# Designing an antibody against Ycf3

The binder, an antibody Fv, covers a largely helical surface of photosystem I assembly protein Ycf3 from Microcystis aeruginosa, where tyrosines and aliphatic side chains lie beside glutamine-rich loops. All structures here are predictions, and each outcome is computed from them rather than measured.

Target: MAYLNRGVLYYHQQQEPDLALSDYNQAININPREAQAYANRGVLYYYRQEREKAIRDLRQAAELFRQQGDAFYEEIMKVLRELGAV

Starting design: VH: QVQLVQSGAEVKKPGASVKVSCKASGYTFTDYSMNWVRQATGQGLEWMGGMNPKSGNTGYAQKFQGRVTMTTNTAISTAYMELSSLRSEDTAVYYCVRLSYYSSSDGTDGYFDPWGQGTLVTVSS VL: QSVLTQPPSASGTPGQRVTISCSGSSSYFRLFGVSWYQQLPGTAPKLLIYSNNKRPSGVPDRFSGSKSGTSASLAIGGLQSEDEADYYCAAPLLKGGAGGVFGGGTRLTVL

Co-folded model of the target and the binder:
Amino acid sequence: MAYLNRGVLYYHQQQEPDLALSDYNQAININPREAQAYANRGVLYYYRQEREKAIRDLRQAAELFRQQGDAFYEEIMKVLRELGAV
Amino acid sequence: QVQLVQSGAEVKKPGASVKVSCKASGYTFTDYSMNWVRQATGQGLEWMGGMNPKSGNTGYAQKFQGRVTMTTNTAISTAYMELSSLRSEDTAVYYCVRLSYYSSSDGTDGYFDPWGQGTLVTVSS
Amino acid sequence: QSVLTQPPSASGTPGQRVTISCSGSSSYFRLFGVSWYQQLPGTAPKLLIYSNNKRPSGVPDRFSGSKSGTSASLAIGGLQSEDEADYYCAAPLLKGGAGGVFGGGTRLTVL
């Protein structure tokens, strides 16, 4: 079981992918503007050969990082370009 | 405890196909993607592709697209890699390997563990 | 460049510390973690380091990993003769496929 708490680690370290998905889903439910949680879930989907879900999450992460002025936006856009999603 | 056991060595002629099996035990087979990596003698590791046994989705390295097919039989926790139109350059050890995950607030990182013992495929006239 | 680059060889004497580099793009290293593998002659690769700097159970703490910017490093302290092997870094290759990508490998010789 994982959760997001303000200023604290928001999920447990996970080696079980379904538990990791559950943790990221809950983190997003608690804070739907948490850009890193979308990036993390997108990468998990990518490793699981879930390309369309990965792209959807990476796009959301990129937009949130852009709105927050975080330079990570540019790195995620490079990844999306390599995936043919921009 | 987690273990991948591969089928035995194969000798093939150019133009034939080979199908290597990989039986998994000690974990929930459908939770992790299965990947295939080959290594020609004296050469580096070359990723060929991966498959999600739950969805059936695959991703192949472009070099092998059109020649490789990765499948599973989830009832017996077994993955298969078939490579067609074999050439002498396909002589290599073929490994199955599970893609494992480490997830935290900082990221989701994939890594290859465990590895099968390898299957030597020799392509010679 | 989307390819992971390793020096083709490295060497050291017993007791020394050796570092093996793995260079890639920033997008690979910020979004994707790096893992390291040891391959002894005639054997399958074995996981040494995952998630940049973490050791699985059974790997001695003289093996360590780090990542900074576009580069990752494997360090082997207290070098031993049985450390003579090939070492590979890995991170996903986005171009041309879905899944991991390996560096070219580094052959470590213990003199």

Numbering is sequential along each chain, not by an antibody scheme. Binder residues are labelled heavy-chain or light-chain; unlabelled residues belong to the target.

## Mutant 1

Problem: How would heavy-chain D31S change the binder's engagement with the target?

Solution: It is predicted to strengthen engagement and becomes the running best. In CDR-H1, the aspartate sits near the like charges of Glu16 and Asp18. Serine keeps the backbone hydrogen bond to Arg48 and adds a bond to Asp18, probably turning repulsion into attraction.

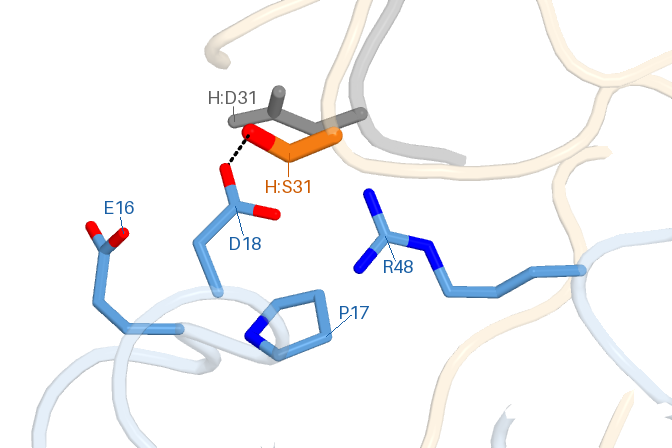
Heavy-chain D31S, with the old side chain gray, the new one orange, and target Glu16, Asp18 and Arg48 blue. These views use one predicted model apiece and draw its polar contacts as dashes; the discussion ignores those that don't recur across predictions.

## Mutant 2

Problem: Is the mutant combining heavy-chain S31D/S104D and light-chain L93V predicted to be the better binder?

Solution: No, it is predicted far worse. The restored aspartate makes no steady contact, heavy-chain Asp104 loses a backbone hydrogen bond to Asn40, and light-chain Val93 loses a marginal touch on Tyr46. Returning an acid near Asp18 probably contributes.

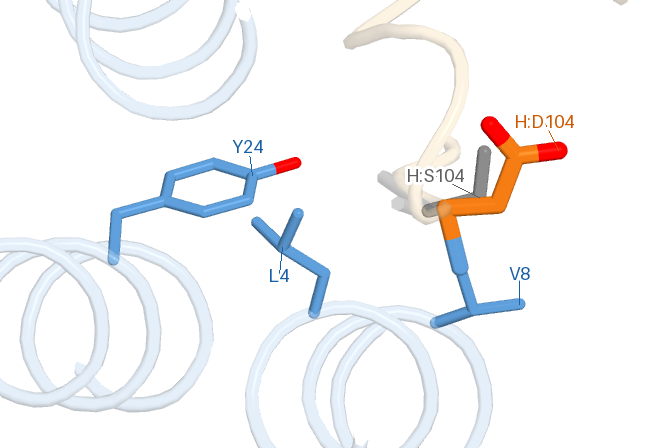
Heavy-chain S104D with target Leu4, Val8 and Tyr24.

## Mutant 3

Problem: Can heavy-chain Y101D/D106Y with light-chain L93K be regarded as beneficial for engagement?

Solution: No, the set is predicted to be detrimental. In CDR-H3, heavy-chain Asp101 gains a salt bridge to Arg48 but gives up the tyrosine's packing against Pro17 and Tyr47, possibly a poor trade. Heavy-chain position 106 remains peripheral, while light-chain Lys93 makes a backbone hydrogen bond to Tyr46.

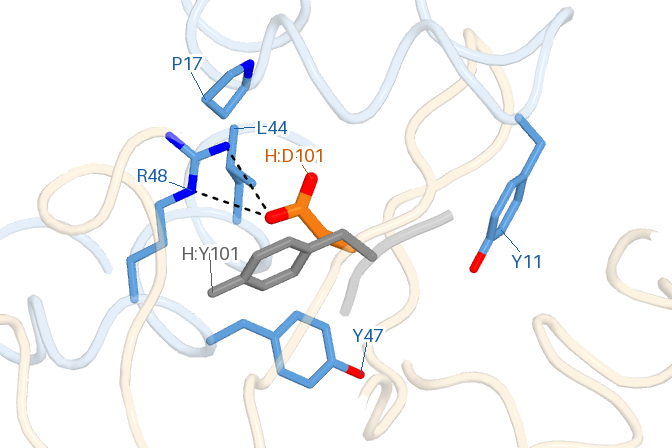
Heavy-chain Y101D with target Pro17, Leu44, Tyr47 and Arg48.

## Mutant 4

Problem: Give a verdict on heavy-chain L99I: tighter, looser or the same binding?

Solution: Tighter, by prediction, making this the running best. Both side chains rest against Tyr47 from CDR-H3, and elsewhere light-chain Leu31 gains contact with Phe72. Isoleucine's branching may subtly shape the loop, but the local contacts do not explain the gain.

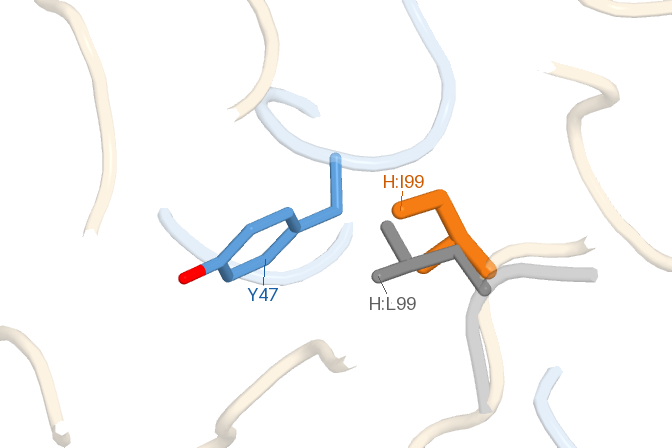
Heavy-chain L99I with target Tyr47.

## Mutant 5

Problem: How would heavy-chain Y32F/S33K/T108I alter engagement?

Solution: Predicted engagement weakens greatly, and the binder cannot be placed reliably. The substitutions remove three hydroxyls from residues that hydrogen-bond to the target: the tyrosine to Gln15 and Glu16, the serine to Tyr47, and the threonine to Tyr24 and Asn40. Their individual costs are unknown.

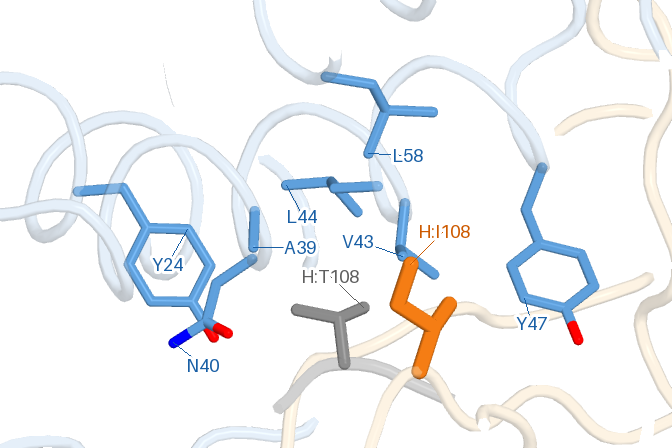
Heavy-chain T108I, overlaid on the earlier pose, with target Tyr24, Asn40, Val43 and Leu44.

## Mutant 6

Problem: Is the light-chain G99L mutant predicted to bind better?

Solution: No, it is predicted comparable and is not kept. In CDR-L3, glycine's backbone hydrogen bond to Tyr46 gives way to leucine packing against Tyr46, Tyr47 and Gln49. Gain and loss may cancel.

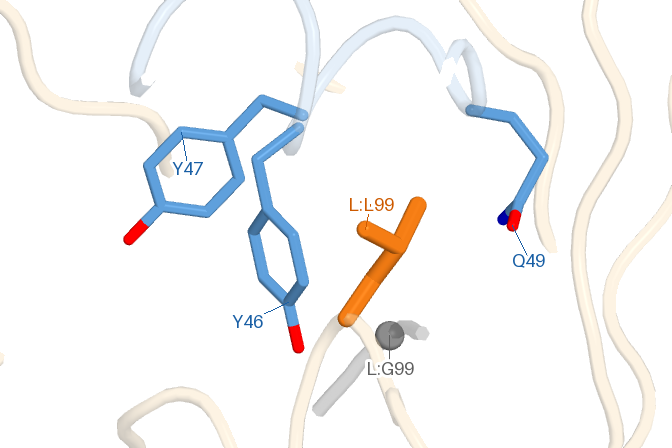
Light-chain G99L with target Tyr46, Tyr47 and Gln49.

## Mutant 7

Problem: Can heavy-chain D106T be considered beneficial?

Solution: No, it is computed to be inconsequential, so the running best stands. Both residues hydrogen-bond to Gln36 through the CDR-H3 backbone, which may explain why this side-chain swap matters little.

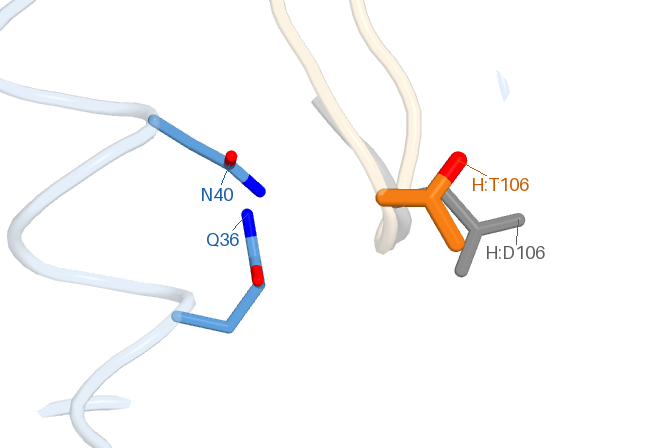
Heavy-chain D106T with target Gln36 and Asn40.

## Mutant 8

Problem: Does heavy-chain I99W/D106Y with light-chain L31W give tighter, looser or unchanged binding?

Solution: Predicted binding is much looser, with no dependable placement of the binder. In the running best, heavy-chain Ile99 lies against Tyr47, heavy-chain Asp106 bonds to Gln36, and light-chain Leu31 nestles among Val43, Phe72 and Val79. The bulky aromatic replacements may overcrowd the interface.

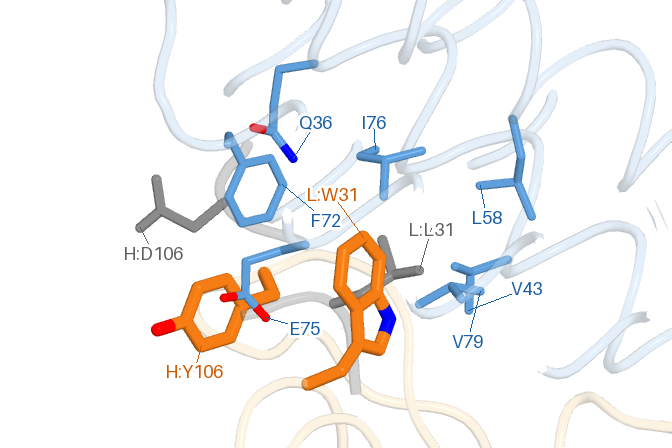
Light-chain L31W and heavy-chain D106Y with target Gln36, Val43, Phe72 and Val79.

## Mutant 9

Problem: How would heavy-chain Y101L/S104P with light-chain L31I affect engagement?

Solution: Modelled engagement weakens. Heavy-chain Leu101 keeps the tyrosine's packing partners except Arg48, and light-chain Ile31 trades Val43 for Glu75 and Ile76. Heavy-chain Pro104 loses the backbone hydrogen bonds to Tyr24 and Asn40. Since proline lacks an amide hydrogen, it is a plausible but unproven cause.

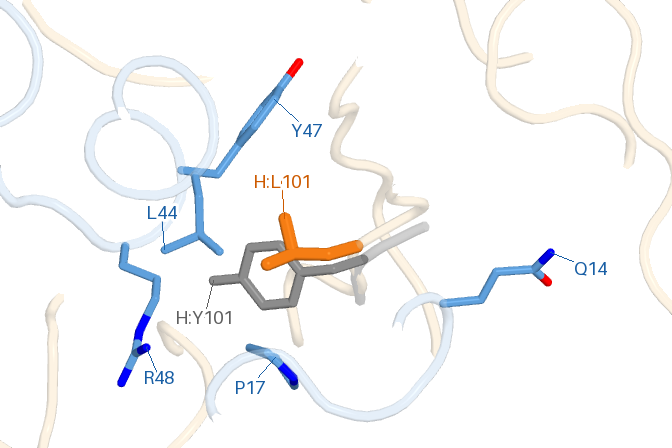
Heavy-chain Y101L with target Pro17, Leu44, Tyr47 and Arg48.

## Mutant 10

Problem: Is heavy-chain N52Y/T58H/Y102R expected to make a better binder?

Solution: No, it is predicted worse. In CDR-H2, heavy-chain Tyr52 packs against Tyr46 and Gln49, replacing asparagine's hydrogen bonds to Arg48 and Glu50. The other two positions make little contact before or after. The binder shifts, perhaps to accommodate the ring, and heavy-chain Ser31 loses its hydrogen bonds.

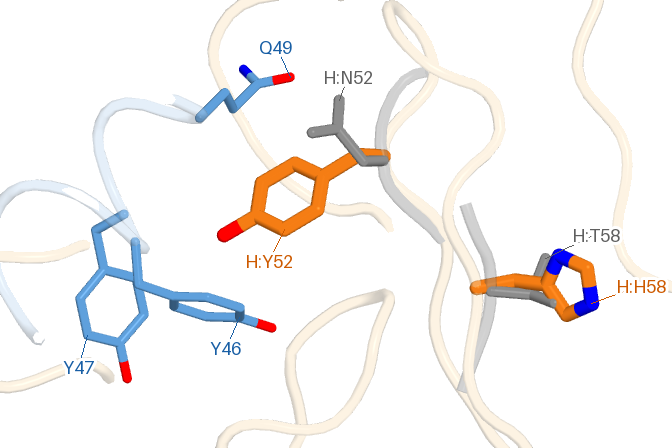
Heavy-chain N52Y/T58H, with the old binder overlaid on the new pose, beside target Tyr46, Tyr47 and Gln49.

## Mutant 11

Problem: Can heavy-chain S31D/G50K/S55A be regarded as helpful for engagement?

Solution: No, it is predicted to be strongly detrimental, and the binder's position becomes uncertain. Aspartate returns near Asp18, lysine adds bulk where glycine grazes Gln49, and alanine cannot reproduce serine's hydrogen bond to Glu50. Any of these could contribute.

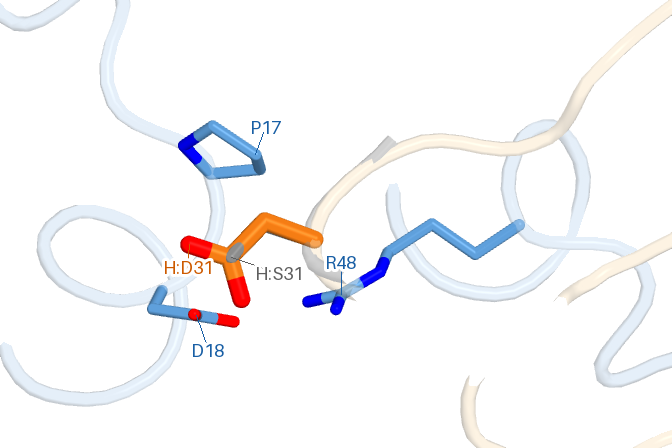
Heavy-chain S31D, overlaid on the earlier pose, with target Pro17, Asp18 and Arg48.

## Mutant 12

Problem: Give a verdict on heavy-chain Y101I/S105E with light-chain G99L: tighter, looser or the same?

Solution: Binding is predicted tighter, and all three substitutions enter the running best. Heavy-chain Ile101 loses Arg48 but retains hydrophobic contact with Pro17, Leu44 and Tyr47. Heavy-chain Glu105 keeps the backbone bond to Asn40 while its longer side chain reaches Tyr11. Light-chain Leu99 again covers Tyr46, Tyr47 and Gln49. It is neutral alone in mutant 6, suggesting that the gain comes from the heavy-chain changes or the combination.

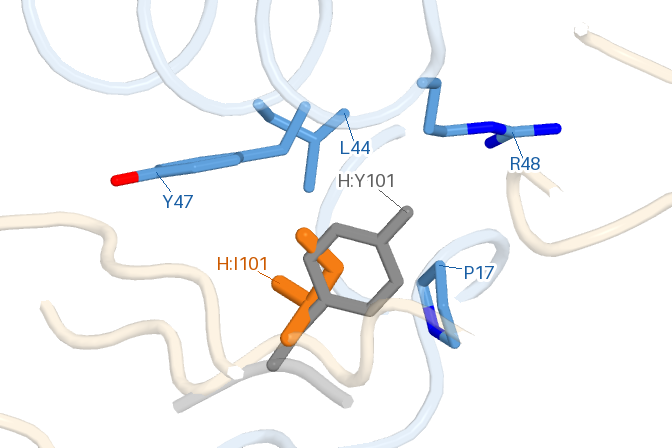
Heavy-chain Y101I with target Pro17, Leu44, Tyr47 and Arg48.

## Mutant 13

Problem: How would heavy-chain S31D/E105S/T108D change engagement?

Solution: It is predicted to weaken engagement greatly. Heavy-chain Asp31 again faces Asp18, and heavy-chain Ser105 still touches Tyr11 but loses Asn40. Heavy-chain Asp108 keeps Tyr24 while losing Asn40, Val43 and Leu44. A carboxylate probably suits that partly nonpolar site poorly, though its effect is not isolated.

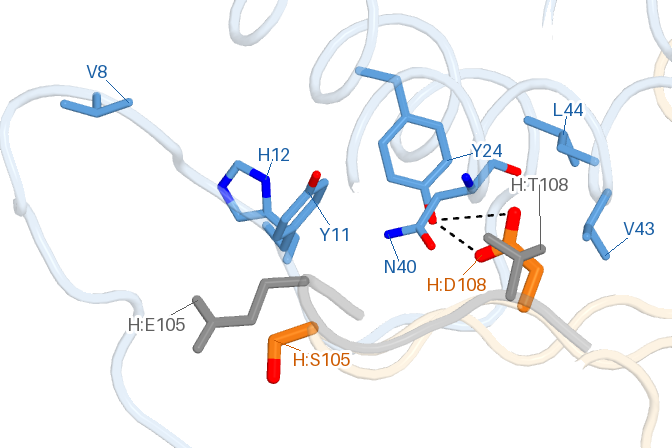
Heavy-chain E105S/T108D with target Tyr11, Tyr24, Asn40, Val43 and Leu44.

## Mutant 14

Problem: Is the heavy-chain I101F mutant predicted to be the better binder?

Solution: No, it is predicted comparable, so isoleucine stays. Phenylalanine keeps the same packing and adds Arg48. Losses elsewhere, including the hydrogen bond from heavy-chain Thr108 to Asn40, may offset that addition.

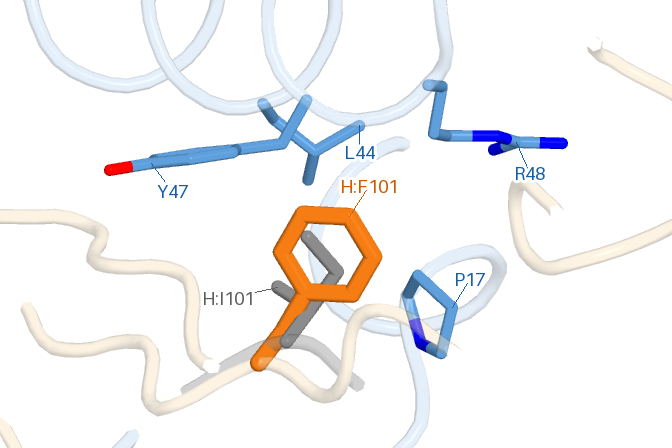
Heavy-chain I101F with target Pro17, Leu44, Tyr47 and Arg48.

## Mutant 15

Problem: Can heavy-chain I99L be counted as beneficial?

Solution: No, the reversal is predicted to be inconsequential and is not adopted. Leucine still meets Tyr47. Isoleucine's advantage in mutant 4 may therefore depend on the surrounding sequence.

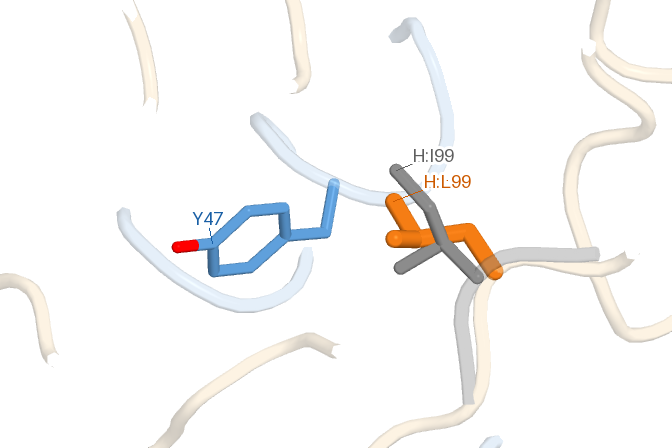
Heavy-chain I99L with target Tyr47.

## Mutant 16

Problem: What is the verdict on heavy-chain I99F: tighter, looser or the same binding?

Solution: Looser, by prediction. Phenylalanine also contacts Tyr47, but heavy-chain Thr108 loses its hold on Asn40, and light-chain Tyr50 its hydrogen bond to Gln15. The larger ring may disturb the surrounding fit.

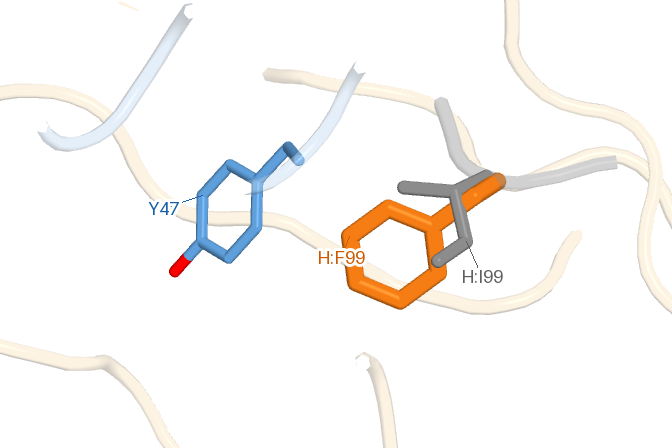
Heavy-chain I99F with target Tyr47.

## The final design

Mutant 12 is the overall best, carrying heavy-chain D31S/L99I/Y101I/S105E and light-chain G99L. Its interface is modelled with confidence, and it is predicted to bind far better than the starting design.

Final design: VH: QVQLVQSGAEVKKPGASVKVSCKASGYTFTSYSMNWVRQATGQGLEWMGGMNPKSGNTGYAQKFQGRVTMTTNTAISTAYMELSSLRSEDTAVYYCVRISIYSSEDGTDGYFDPWGQGTLVTVSS VL: QSVLTQPPSASGTPGQRVTISCSGSSSYFRLFGVSWYQQLPGTAPKLLIYSNNKRPSGVPDRFSGSKSGTSASLAIGGLQSEDEADYYCAAPLLKGGALGVFGGGTRLTVL

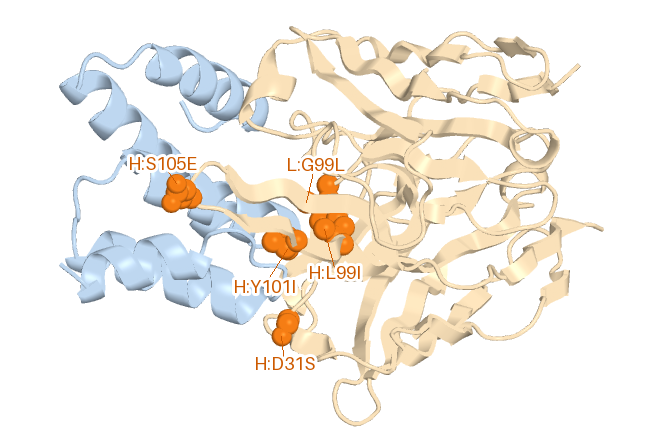
The final complex, with the target pale blue, the binder pale orange, and side chains that differ from the start as orange spheres.

## What this target wants

The predictions favor hydrophobic packing around Tyr46 and Tyr47. Heavy-chain position 99 suits isoleucine or leucine, while heavy-chain position 101 accepts isoleucine or phenylalanine against Pro17, Leu44 and Tyr47. Light-chain Leu31, Phe32, Leu94 and Leu99 extend the packing across Val43, Tyr46, Phe72 and Val79.

Around this core, the favored designs use small, neutral hydrogen-bonding residues: heavy-chain Ser31 for Asp18, heavy-chain Asn52 and Ser55 for Glu50, and heavy-chain Ser104 and Thr108 for Tyr24 and Asn40. Of these, only the first is tested alone.

The clearest things to avoid are aspartate at heavy-chain position 31 and a bulky ring at heavy-chain position 99. More tentatively, since the evidence comes from combined substitutions, the predictions disfavor acids at heavy-chain positions 101 and 108 and changes that break the backbone hydrogen bonds of CDR-H3.